The target is an ATP-grasp domain-containing protein from Texcoconibacillus texcoconensis, possibly a single domain of it. The site spans two helical stretches, a patch of strands and the loops around them. The binder is a 126-residue nanobody, numbered sequentially rather than by an antibody scheme.

Target sequence: MGYPSKMGNFSLMNNRKSLQPYLPTTASFNKNTMWNLMDQYSELIIKPSFSRWGENIYKLSHVSDEKYEIQNEDIVKTIEGKEETIEYFRKKIRYVPYIIQQHIPLAKINGRPFDIRVMVQRRKNSHLWVVTAMIAKVAGDGYIVTNLREGRTLLNVDDAIQQSSINIENINVLISEMNSVVLMGAEQLSKSFSLPRIFGFDIGIDLHGHIWIIEGNFGPALSHFSKLENKKMYHTIIKFLNE

Starting binder: QVQLVESGGGLVQPGGSLRLSCAASGSDFEANSMGWYRQAPGKQRELVAHIAPVGSTVYADSVKGRFTISRDNAKNTVYLQMNSLKPEDTAVYYCNERRWKRYPGGTSGGKVEDSWGQGTQVTVSS

Folding the sequences together gives this model.
Amino acid sequence: MGYPSKMGNFSLMNNRKSLQPYLPTTASFNKNTMWNLMDQYSELIIKPSFSRWGENIYKLSHVSDEKYEIQNEDIVKTIEGKEETIEYFRKKIRYVPYIIQQHIPLAKINGRPFDIRVMVQRRKNSHLWVVTAMIAKVAGDGYIVTNLREGRTLLNVDDAIQQSSINIENINVLISEMNSVVLMGAEQLSKSFSLPRIFGFDIGIDLHGHIWIIEGNFGPALSHFSKLENKKMYHTIIKFLNE
Amino acid sequence: QVQLVESGGGLVQPGGSLRLSCAASGSDFEANSMGWYRQAPGKQRELVAHIAPVGSTVYADSVKGRFTISRDNAKNTVYLQMNSLKPEDTAVYYCNERRWKRYPGGTSGGKVEDSWGQGTQVTVSS
């Protein structure tokens, strides 16, 4: 397959030891991986390998004994029994490839989780990746994903971190470390994909300021930046696309 | 076990220069963020300079343009070049290594582990 998959992208990044602490534990979804990861974590994310708009993302939580909670968008369902739980996903997933990941408890603004889109680009005939833009995406009320447009809010990254539940000592250090992580991510992806000159990273930050790569996106949409009143980041993105 | 050993501190006149070094061992140095902090008597420890694995840097406003942090991954060493020193730069300077760790099970998220050197005294006095 010539089109990048979420599992493939995580595997490429996981080949670099320095990135491993920033990658949620990720595996191809099946019965064995679901129960193995449930033994390690109390909350998991199950999502399609090839989707890009936050559709069909499930949060699976262990509540007690053999009682499990499944959330898709803002709908929550409780299922009793291990066999019933895996059968729920078999019916929903059918033959579509999915991945299963450690759930990262993202920092929140007024109870709403957020992540950060970081744009990383290189100029024509250059191997030097540069962070060109970043924006915080705050999920709609009651949602577990930030990519759905319903109720979503965009904030400057500085403002989002200041308004959030993140316990940080220095916001500039956090941003510097986030930039380092996404630049390493771009370097890893480019070892297998030599033609791309732009990636969009979705970065999560947990309560303790720990940085997580949620996703590395090929061909990222520019609309988050083109719709801002301040066009500086958008113009920077366009400059790197043309040069 | 991580060890951080600072050197290069001392007494210098205002306007002078010093270069601090911090040699790291027992860690995957090039994967980690490094930093210099300082603490003057009666004050809280404050960030002076930070350098990420890819070389991105952050400086305290009070030292911008005068101090330069750099790293040599081959020698597992981080440096702080301090120029145009002022009496208010007088402090004990500490090397910091920051590591990110994934929790292996039971709890989502990760944790930050910090290692600190013993400190080296910098005194700027006329």
């Amino acid at each position: 397959m010539g089109y990048p998959s979420k599992m493939g992208n995580f595997s490429l990044m996981n080949n670099r030891k320095s990135l491993q602490p920033y990658l949620p534990t990720t595996a191809s979804f099946n019965k064995n991986t679901m129960w193995n990861l449930m033994d390690q974590y109390s909350e998991l994310i199950i999502k399609p390998s090839f989707s890009r708009w936050g559709e069909n993302i499930y949060k699976l939580s262990h509540v007690s004994d053999e009682k499990y909670e499944i959330q898709n968008e803002d709908i929550v369902k409780t299922i009793e029994g291990k066999e019933e739980t895996i059968e729920y996903f078999r019916k929903k997933i059918r033959y579509v490839p999915y991945i299963i990941q450690q759930h990262i408890p993202l920092a929140k603004i007024n109870g709403r989780p957020f992540d950060i889109r970081v744009m990383v680009q290189r100029r024509k005939n250059s191997h030097l990746w540069v962070v060109t833009a970043m924006i915080a995406k705050v999920a709609g009320d009651g949602y577990i994903v930030t990519n759905l447009r319903e109720g979503r809010t965009l904030l400057n990254v500085d403002d989002a971190i200041q308004q959030s539940s993140i316990n940080i000592e220095n916001i500039n250090v956090l941003i510097s470390e986030m930039n380092s992580v996404v630049l390493m991510g771009a370097e890893q992806l480019s070892k297998s994909f030599s033609l791309p000159r732009i990636f969009g990273f979705d970065i999560g930050i947990d309560l303790h300021g720990h940085i997580w790569i949620i996703e590395g996106n090929f061909g990222p949409a520019l609309s988050h930046f083109s719709k801002l009143e301040n066009k500086k980041m958008y113009h920077t993105i366009i400059k790197f696309l043309n040069e | 076990q991580v060890q951080l050993v600072e050197s290069g501190g001392g007494l210098v006149q205002p306007g002078g220069s010093l270069r601090l070094s911090c040699a790291a061992s027992g860690s995957d140095f090039e994967a980690n963020s490094m930093g210099w902090y300082r603490q003057a008597p009666g004050k809280q420890r404050e960030l002076v300079a930070h350098i990420a694995p890819v070389g991105s840097t952050v400086y305290a406003d009070s030292v911008k343009g005068r101090f330069t942090i750099s790293r040599d991954n081959a020698k597992n060493t981080v440096y702080l070049q301090m120029n145009s020193l002022k009496p208010e730069d007088t402090a004990v300077y500490y090397c910091n290594e920051r590591r990110w760790k994934r929790y292996p099970g039971g709890t989502s998220g990760g944790k930050v582990e910090d290692s600190w050197g013993q400190g080296t005294q910098v005194t700027v006095s006329s």

All structures and outcomes here are computed predictions, untested by experiment.

At the outset, the binder's CDR1 and CDR2 loops lie against the helices, near target Ser18 and Glu177, while CDR3 reaches toward target Gln40, Asp206 and Trp212. Each candidate is built on the running best, and substitutions always refer to the binder.

## Candidate 1

Gly110→Ala is predicted to be unfavorable for binding. This CDR3 position keeps its backbone hydrogen bond to target Asp206, and the new methyl group packs against target His210 and Trp212. However, binder Trp100 stops packing on target Glu177, so the local gain may carry a cost elsewhere.

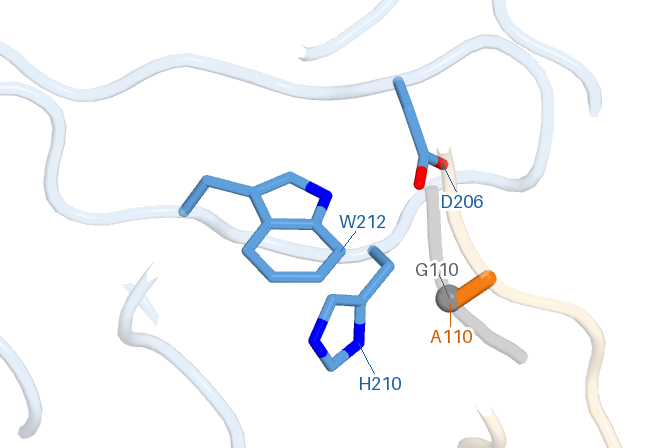
Gly110→Ala beside target Asp206, His210 and Trp212, with the old side chain gray, the new one orange and target residues blue. Each close-up shows one of several predicted models, with close polar atoms joined by dashes; the description keeps to bonds found in a majority of the models.

## Candidate 2

With Ser33→Val/Gly106→Asn, predicted binding comes out weaker than for the running best. Valine lacks the hydroxyl that lets CDR1 Ser33 hydrogen-bond to target Glu177. In CDR3, asparagine loses the backbone hydrogen bond that Gly106 makes with target Gln40. The binder also shifts, and either loss could contribute.

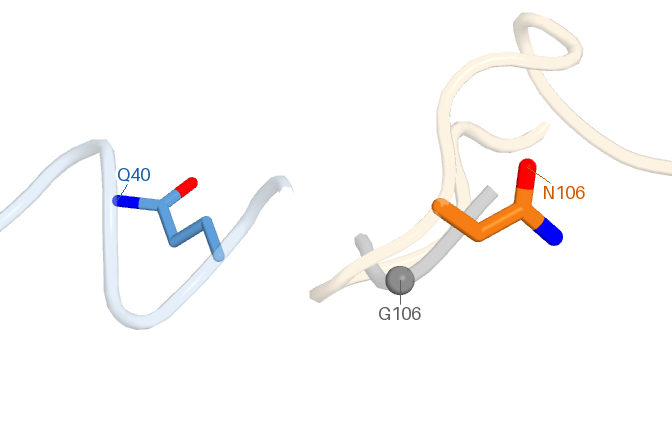
Gly106→Asn with target Gln40.

## Candidate 3

The change Tyr103→Thr leaves the modelled hold on the target neither tighter nor looser. This CDR3 tyrosine only grazes target Tyr41, and threonine only grazes target Gln102, so the ring seems dispensable. The starting design remains the running best.

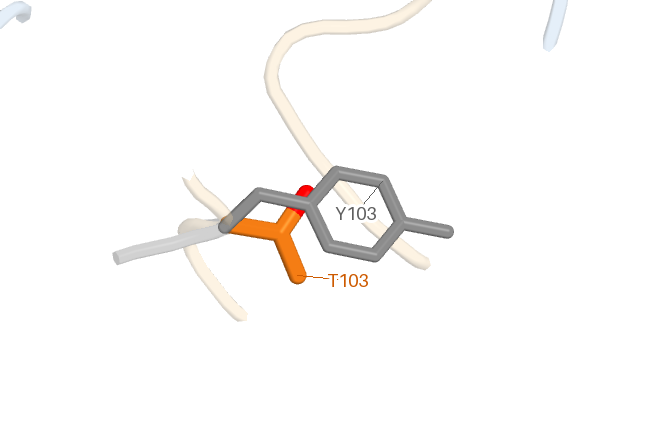
Tyr103→Thr, with no target residue near enough to draw.

## Candidate 4

Carrying Ser108→Thr/Val112→Thr, the binder is predicted to bind far worse than the running best. Beforehand, these CDR3 residues merely brush the target, Ser108 around Pro105 and Val112 at His208. Afterward there is no reliable pose, so contacts cannot explain the drop or assign it to either substitution.

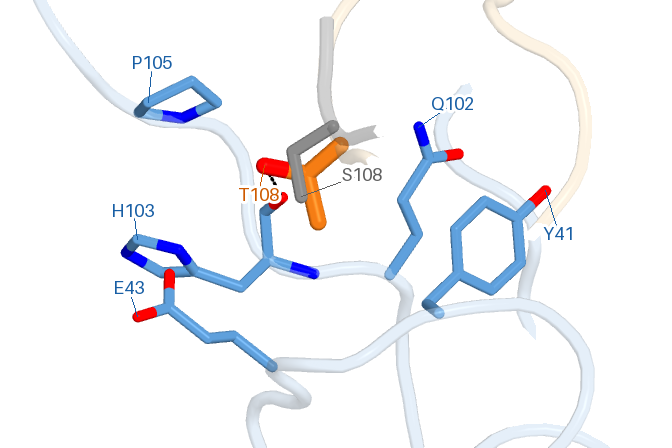
Ser108→Thr with target Tyr41, Glu43, Gln102, His103 and Pro105.

## Candidate 5

Tyr103→Phe/Gly109→Ile is strongly unfavorable for predicted binding. Phenylalanine skims target Tyr41 just as tyrosine does. Isoleucine turns the light touch of CDR3 Gly109 into packing against target Pro105, Asp206 and His208. A branched hydrophobe beside a carboxylate may fit poorly, making it the likelier cause, though it is not tested alone.

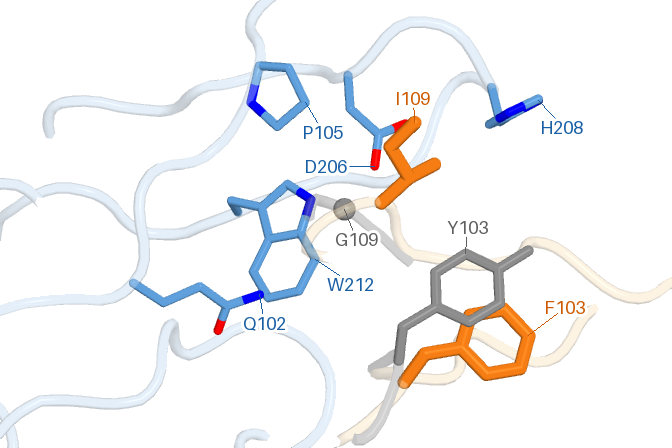
Gly109→Ile and Tyr103→Phe with target Gln102, Pro105, Asp206, His208 and Trp212.

## Candidate 6

With Ser108→Trp, computed binding comes out weaker than for the running best. Where serine hardly touches, the indole packs against target Pro105, Asp206 and Trp212. But the binder moves, and its Trp100 loses packing on target Glu177. The large ring apparently finds room at the expense of the overall fit.

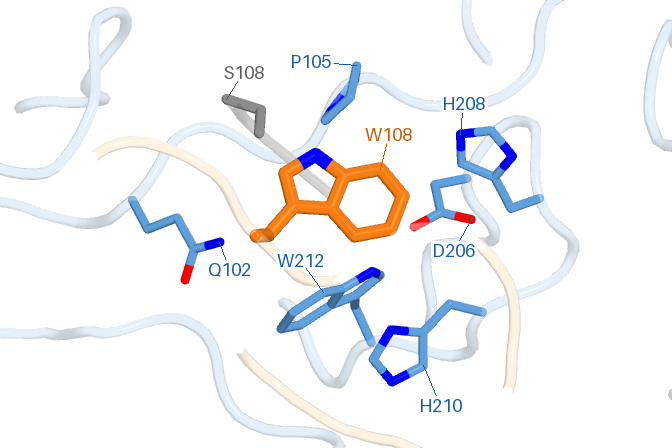
Ser108→Trp with target Gln102, Pro105, Asp206, His208, His210 and Trp212, the old binder laid onto the new pose.

## Candidate 7

The change Ala52→Gln loosens the predicted hold. In CDR2, alanine sits lightly by target Ser176 and Ser180, whereas glutamine packs on both and on Glu177. Binder Ser33 and His50 lose their contacts with that glutamate, and binder Val54 loses its backbone hydrogen bond to target Ser180. The longer side chain probably crowds its neighbours off the helix.

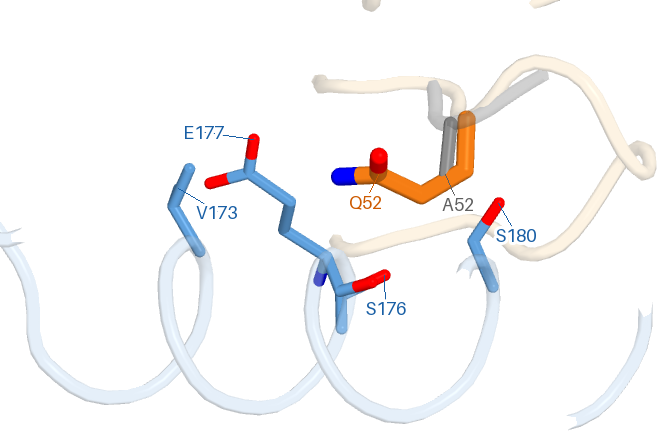
Ala52→Gln with target Val173, Ser176, Glu177 and Ser180.

## Candidate 8

Carrying Ser56→Ala/Gly110→Val, the binder is expected to bind much like the running best. In CDR2, Ser56 only grazes target Ser176, while alanine packs on target Glu177. Val110 trades the backbone hydrogen bond to target Asp206 for packing on His210. The binder shifts, bringing its Glu30 onto target Lys17 and Ser18 but breaking its Ser33 hydrogen bond. Gains and losses seem to cancel.

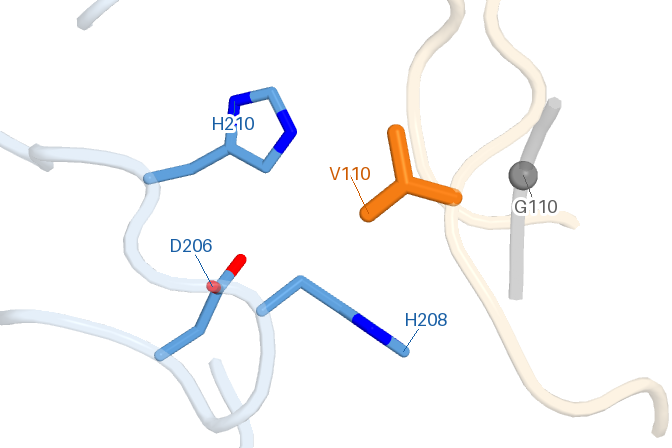
Gly110→Val with target Asp206, His208 and His210, the old binder laid onto the new pose.

## Candidate 9

Ser56→Ala/Tyr103→Thr is predicted to be favorable for binding, and becomes the running best. Ala56 again packs on target Glu177, plausibly against the nonpolar stem of its side chain, while Thr103 stays marginal. The binder shifts much as in candidate 8: its Glu30 packs on target Lys17 and hydrogen-bonds to Ser18, and its Ser33 releases target Glu177. Since Tyr103→Thr is neutral alone, Ser56→Ala probably matters, although it may need its partner.

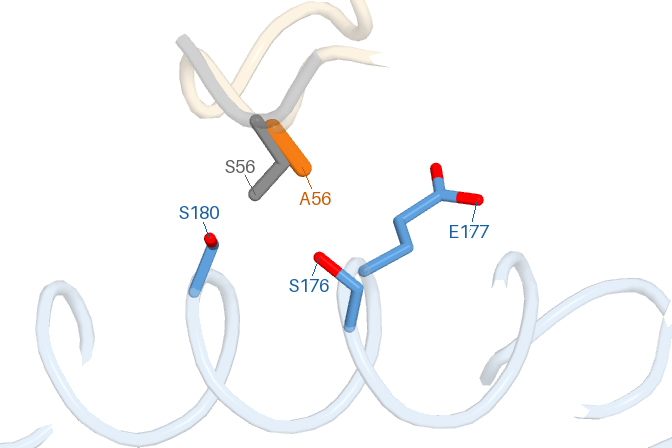
Ser56→Ala with target Ser176, Glu177 and Ser180, the old binder laid onto the new pose.

## Candidate 10

With Gly109→Trp, predicted binding comes out far weaker than for the running best. In the current pose, the Gly109 backbone hydrogen-bonds to target Gln102. Tryptophan gives this up to pack on target Pro105 and His208, and binder Arg102 loses its hydrogen bond to target Thr25. This isolated substitution suggests the loop needs glycine's small size or flexibility here.

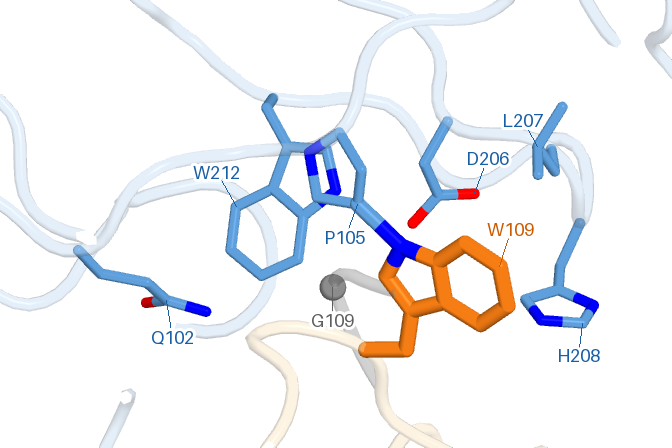
Gly109→Trp with target Gln102, Pro105, Asp206, Leu207, His208 and Trp212.

## Candidate 11

The change Gly105→Val/Gly110→Val makes the modelled hold looser. In CDR3, Gly105 forms a backbone hydrogen bond with target Gln40, whereas valine only brushes target Ser42. Val110 adds packing on target His210 and Trp212, where glycine has no lasting contact. That packing may not repay the lost bond or the stiffening from branched residues.

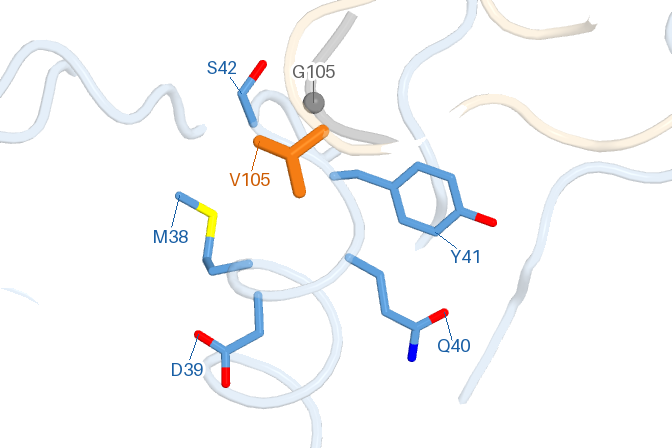
Gly105→Val with target Met38, Asp39, Gln40, Tyr41 and Ser42.

## Candidate 12

Carrying Val58→Asn, the binder is predicted to bind better than the running best, and takes its place. Both side chains pack against target Val173 from CDR2, so the contacts do not explain the gain. A polar amide may simply suit this spot if it is partly exposed to water.

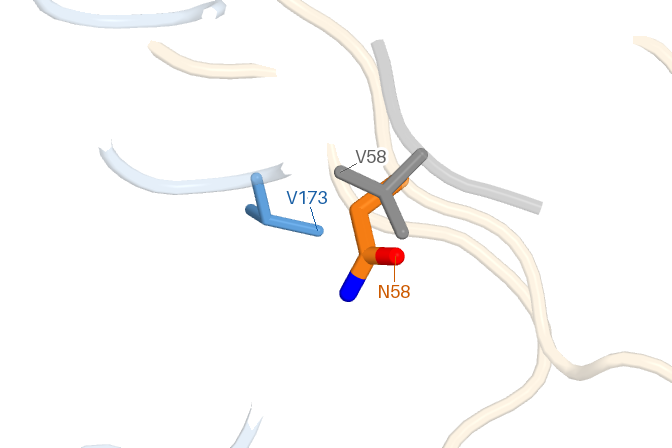
Val58→Asn with target Val173.

## Candidate 13

Glu30→Gln/Arg102→Glu/Gly109→Asn is strongly unfavorable for computed binding. In CDR1, Gln30 still packs on target Lys17 but loses Ser18 and the charge complementary to that lysine. In CDR3, Arg102 donates hydrogen bonds to the backbone of target Gln20 and Leu23. Glutamate cannot, and bonds to target Tyr41 and Gln102 instead. Asn109 hydrogen-bonds to target Gln102 but adds bulk against Pro105. Any of these could be responsible.

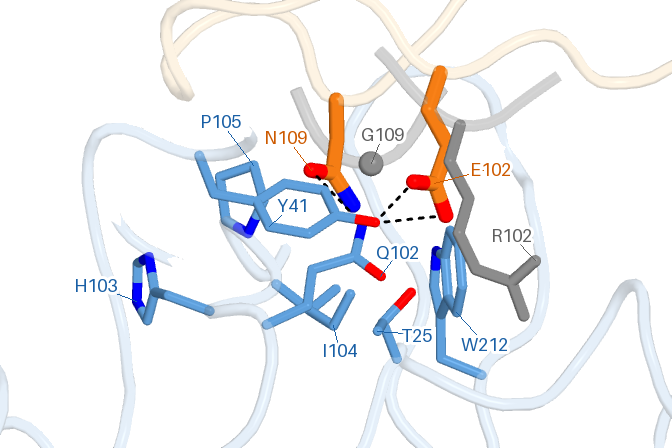
Arg102→Glu and Gly109→Asn with target Thr25, Tyr41, Gln102, His103, Ile104, Pro105 and Trp212.

## Candidate 14

With Pro53→Lys/Gly105→Tyr, predicted binding comes out far weaker than for the running best. CDR2 Pro53 packs on target Ser18 and Tyr22, with a backbone hydrogen bond to Ser18, while Gly105 now only skims target Tyr41 and Ser42. The candidate has no dependable pose. Losing a compact, rigid proline is a plausible cause, but the new tyrosine could also interfere.

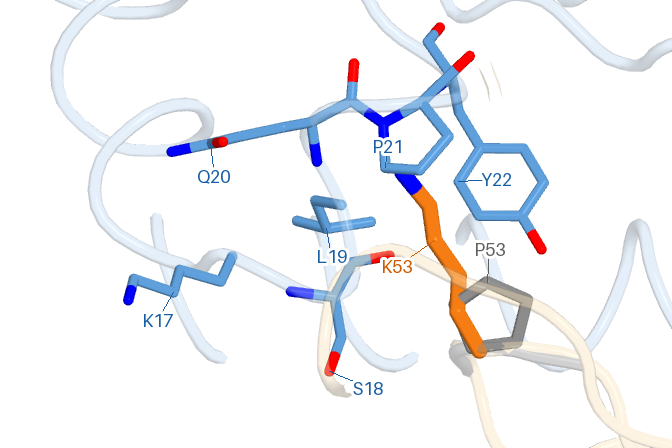
Pro53→Lys with target Lys17, Ser18, Leu19, Gln20, Pro21 and Tyr22, the variant laid onto the earlier design's pose.

## Candidate 15

The change Gly106→Ile loosens the expected hold. Neither residue keeps a contact with the target in this pose, so the interface offers no direct explanation. Glycine may permit a CDR3 bend that other residues resist, which would also fit the asparagine in candidate 2.

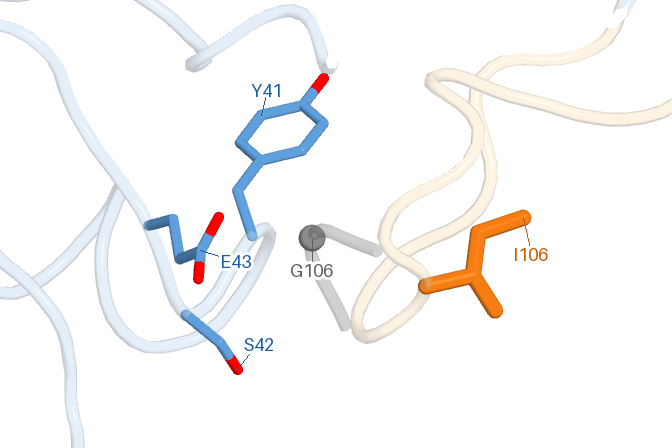
Gly106→Ile with target Tyr41, Ser42 and Glu43.

## Candidate 16

Carrying Gly110→Ala/Lys111→Tyr/Val112→Ile, the binder is predicted to bind better than the running best, and all three are kept. Gly110 only grazes target Trp212, whereas alanine packs against it and His210. Positions 111 and 112 of CDR3 have no persistent target contact before or after. Binder Ser108 gains a hydrogen bond to target His208, while binder Trp100 leaves target Trp212. Gly110→Ala is unfavorable alone in candidate 1, so the difference may come from its new neighbours or the shifted pose.

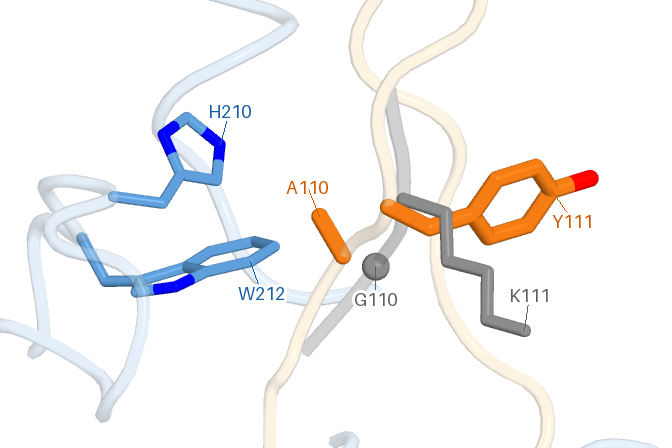
Gly110→Ala and Lys111→Tyr with target His210 and Trp212.

## The final design

Candidate 16 is the overall best, carrying Ser56→Ala/Val58→Asn/Tyr103→Thr/Gly110→Ala/Lys111→Tyr/Val112→Ile. Its interface is confidently modelled, and its predicted binding is far better than that of the starting design.

Final binder: QVQLVESGGGLVQPGGSLRLSCAASGSDFEANSMGWYRQAPGKQRELVAHIAPVGATNYADSVKGRFTISRDNAKNTVYLQMNSLKPEDTAVYYCNERRWKRTPGGTSGAYIEDSWGQGTQVTVSS

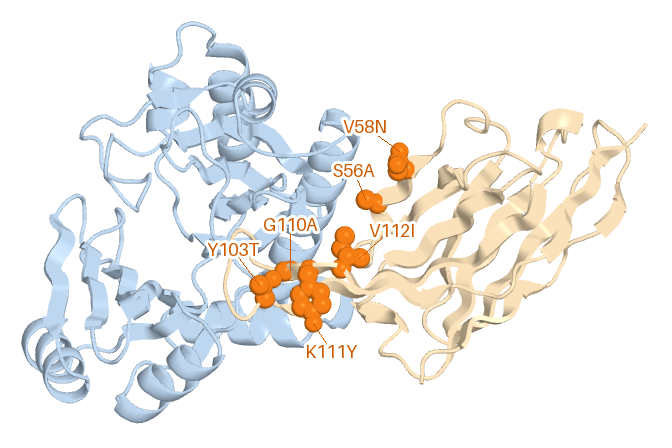
The whole final complex, with the target pale blue, the binder pale orange and side chains that differ from the start as orange spheres.

## What this target wants

Along the helices, the predictions favor acidic residues in CDR1 and compact ones in CDR2. Binder Asp28 forms a salt bridge with target Lys17, and binder Glu30 hydrogen-bonds to target Ser18. Binder Pro53 and Val54 provide nonpolar packing on target Tyr22, with the valine also covering Ser180, Val181 and Met184. Alanines at binder positions 52 and 56 fit against target Glu177, and asparagine is preferred to valine at 58, beside target Val173.

In CDR3, the predictions favor keeping Arg102 as a hydrogen-bond donor to target Thr25 and the backbone of Gln20 and Leu23, although it is never replaced alone. Against the strands and their adjoining loop, small residues do best. Binder Ser108 bonds to target His208, and the Gly109 backbone bonds to target Gln102 and Asp206. Binder Ala110 packs on target His210 and Trp212, but is favored only in the later design, alongside Tyr111 and Ile112.

The predictions argue against enlarging binder positions 52, 108 and 109, replacing Gly106 and, less certainly, replacing Gly105. On this surface, extra bulk often adds contacts while weakening predicted binding, so the favored design keeps its loops close and its backbone free to hydrogen-bond.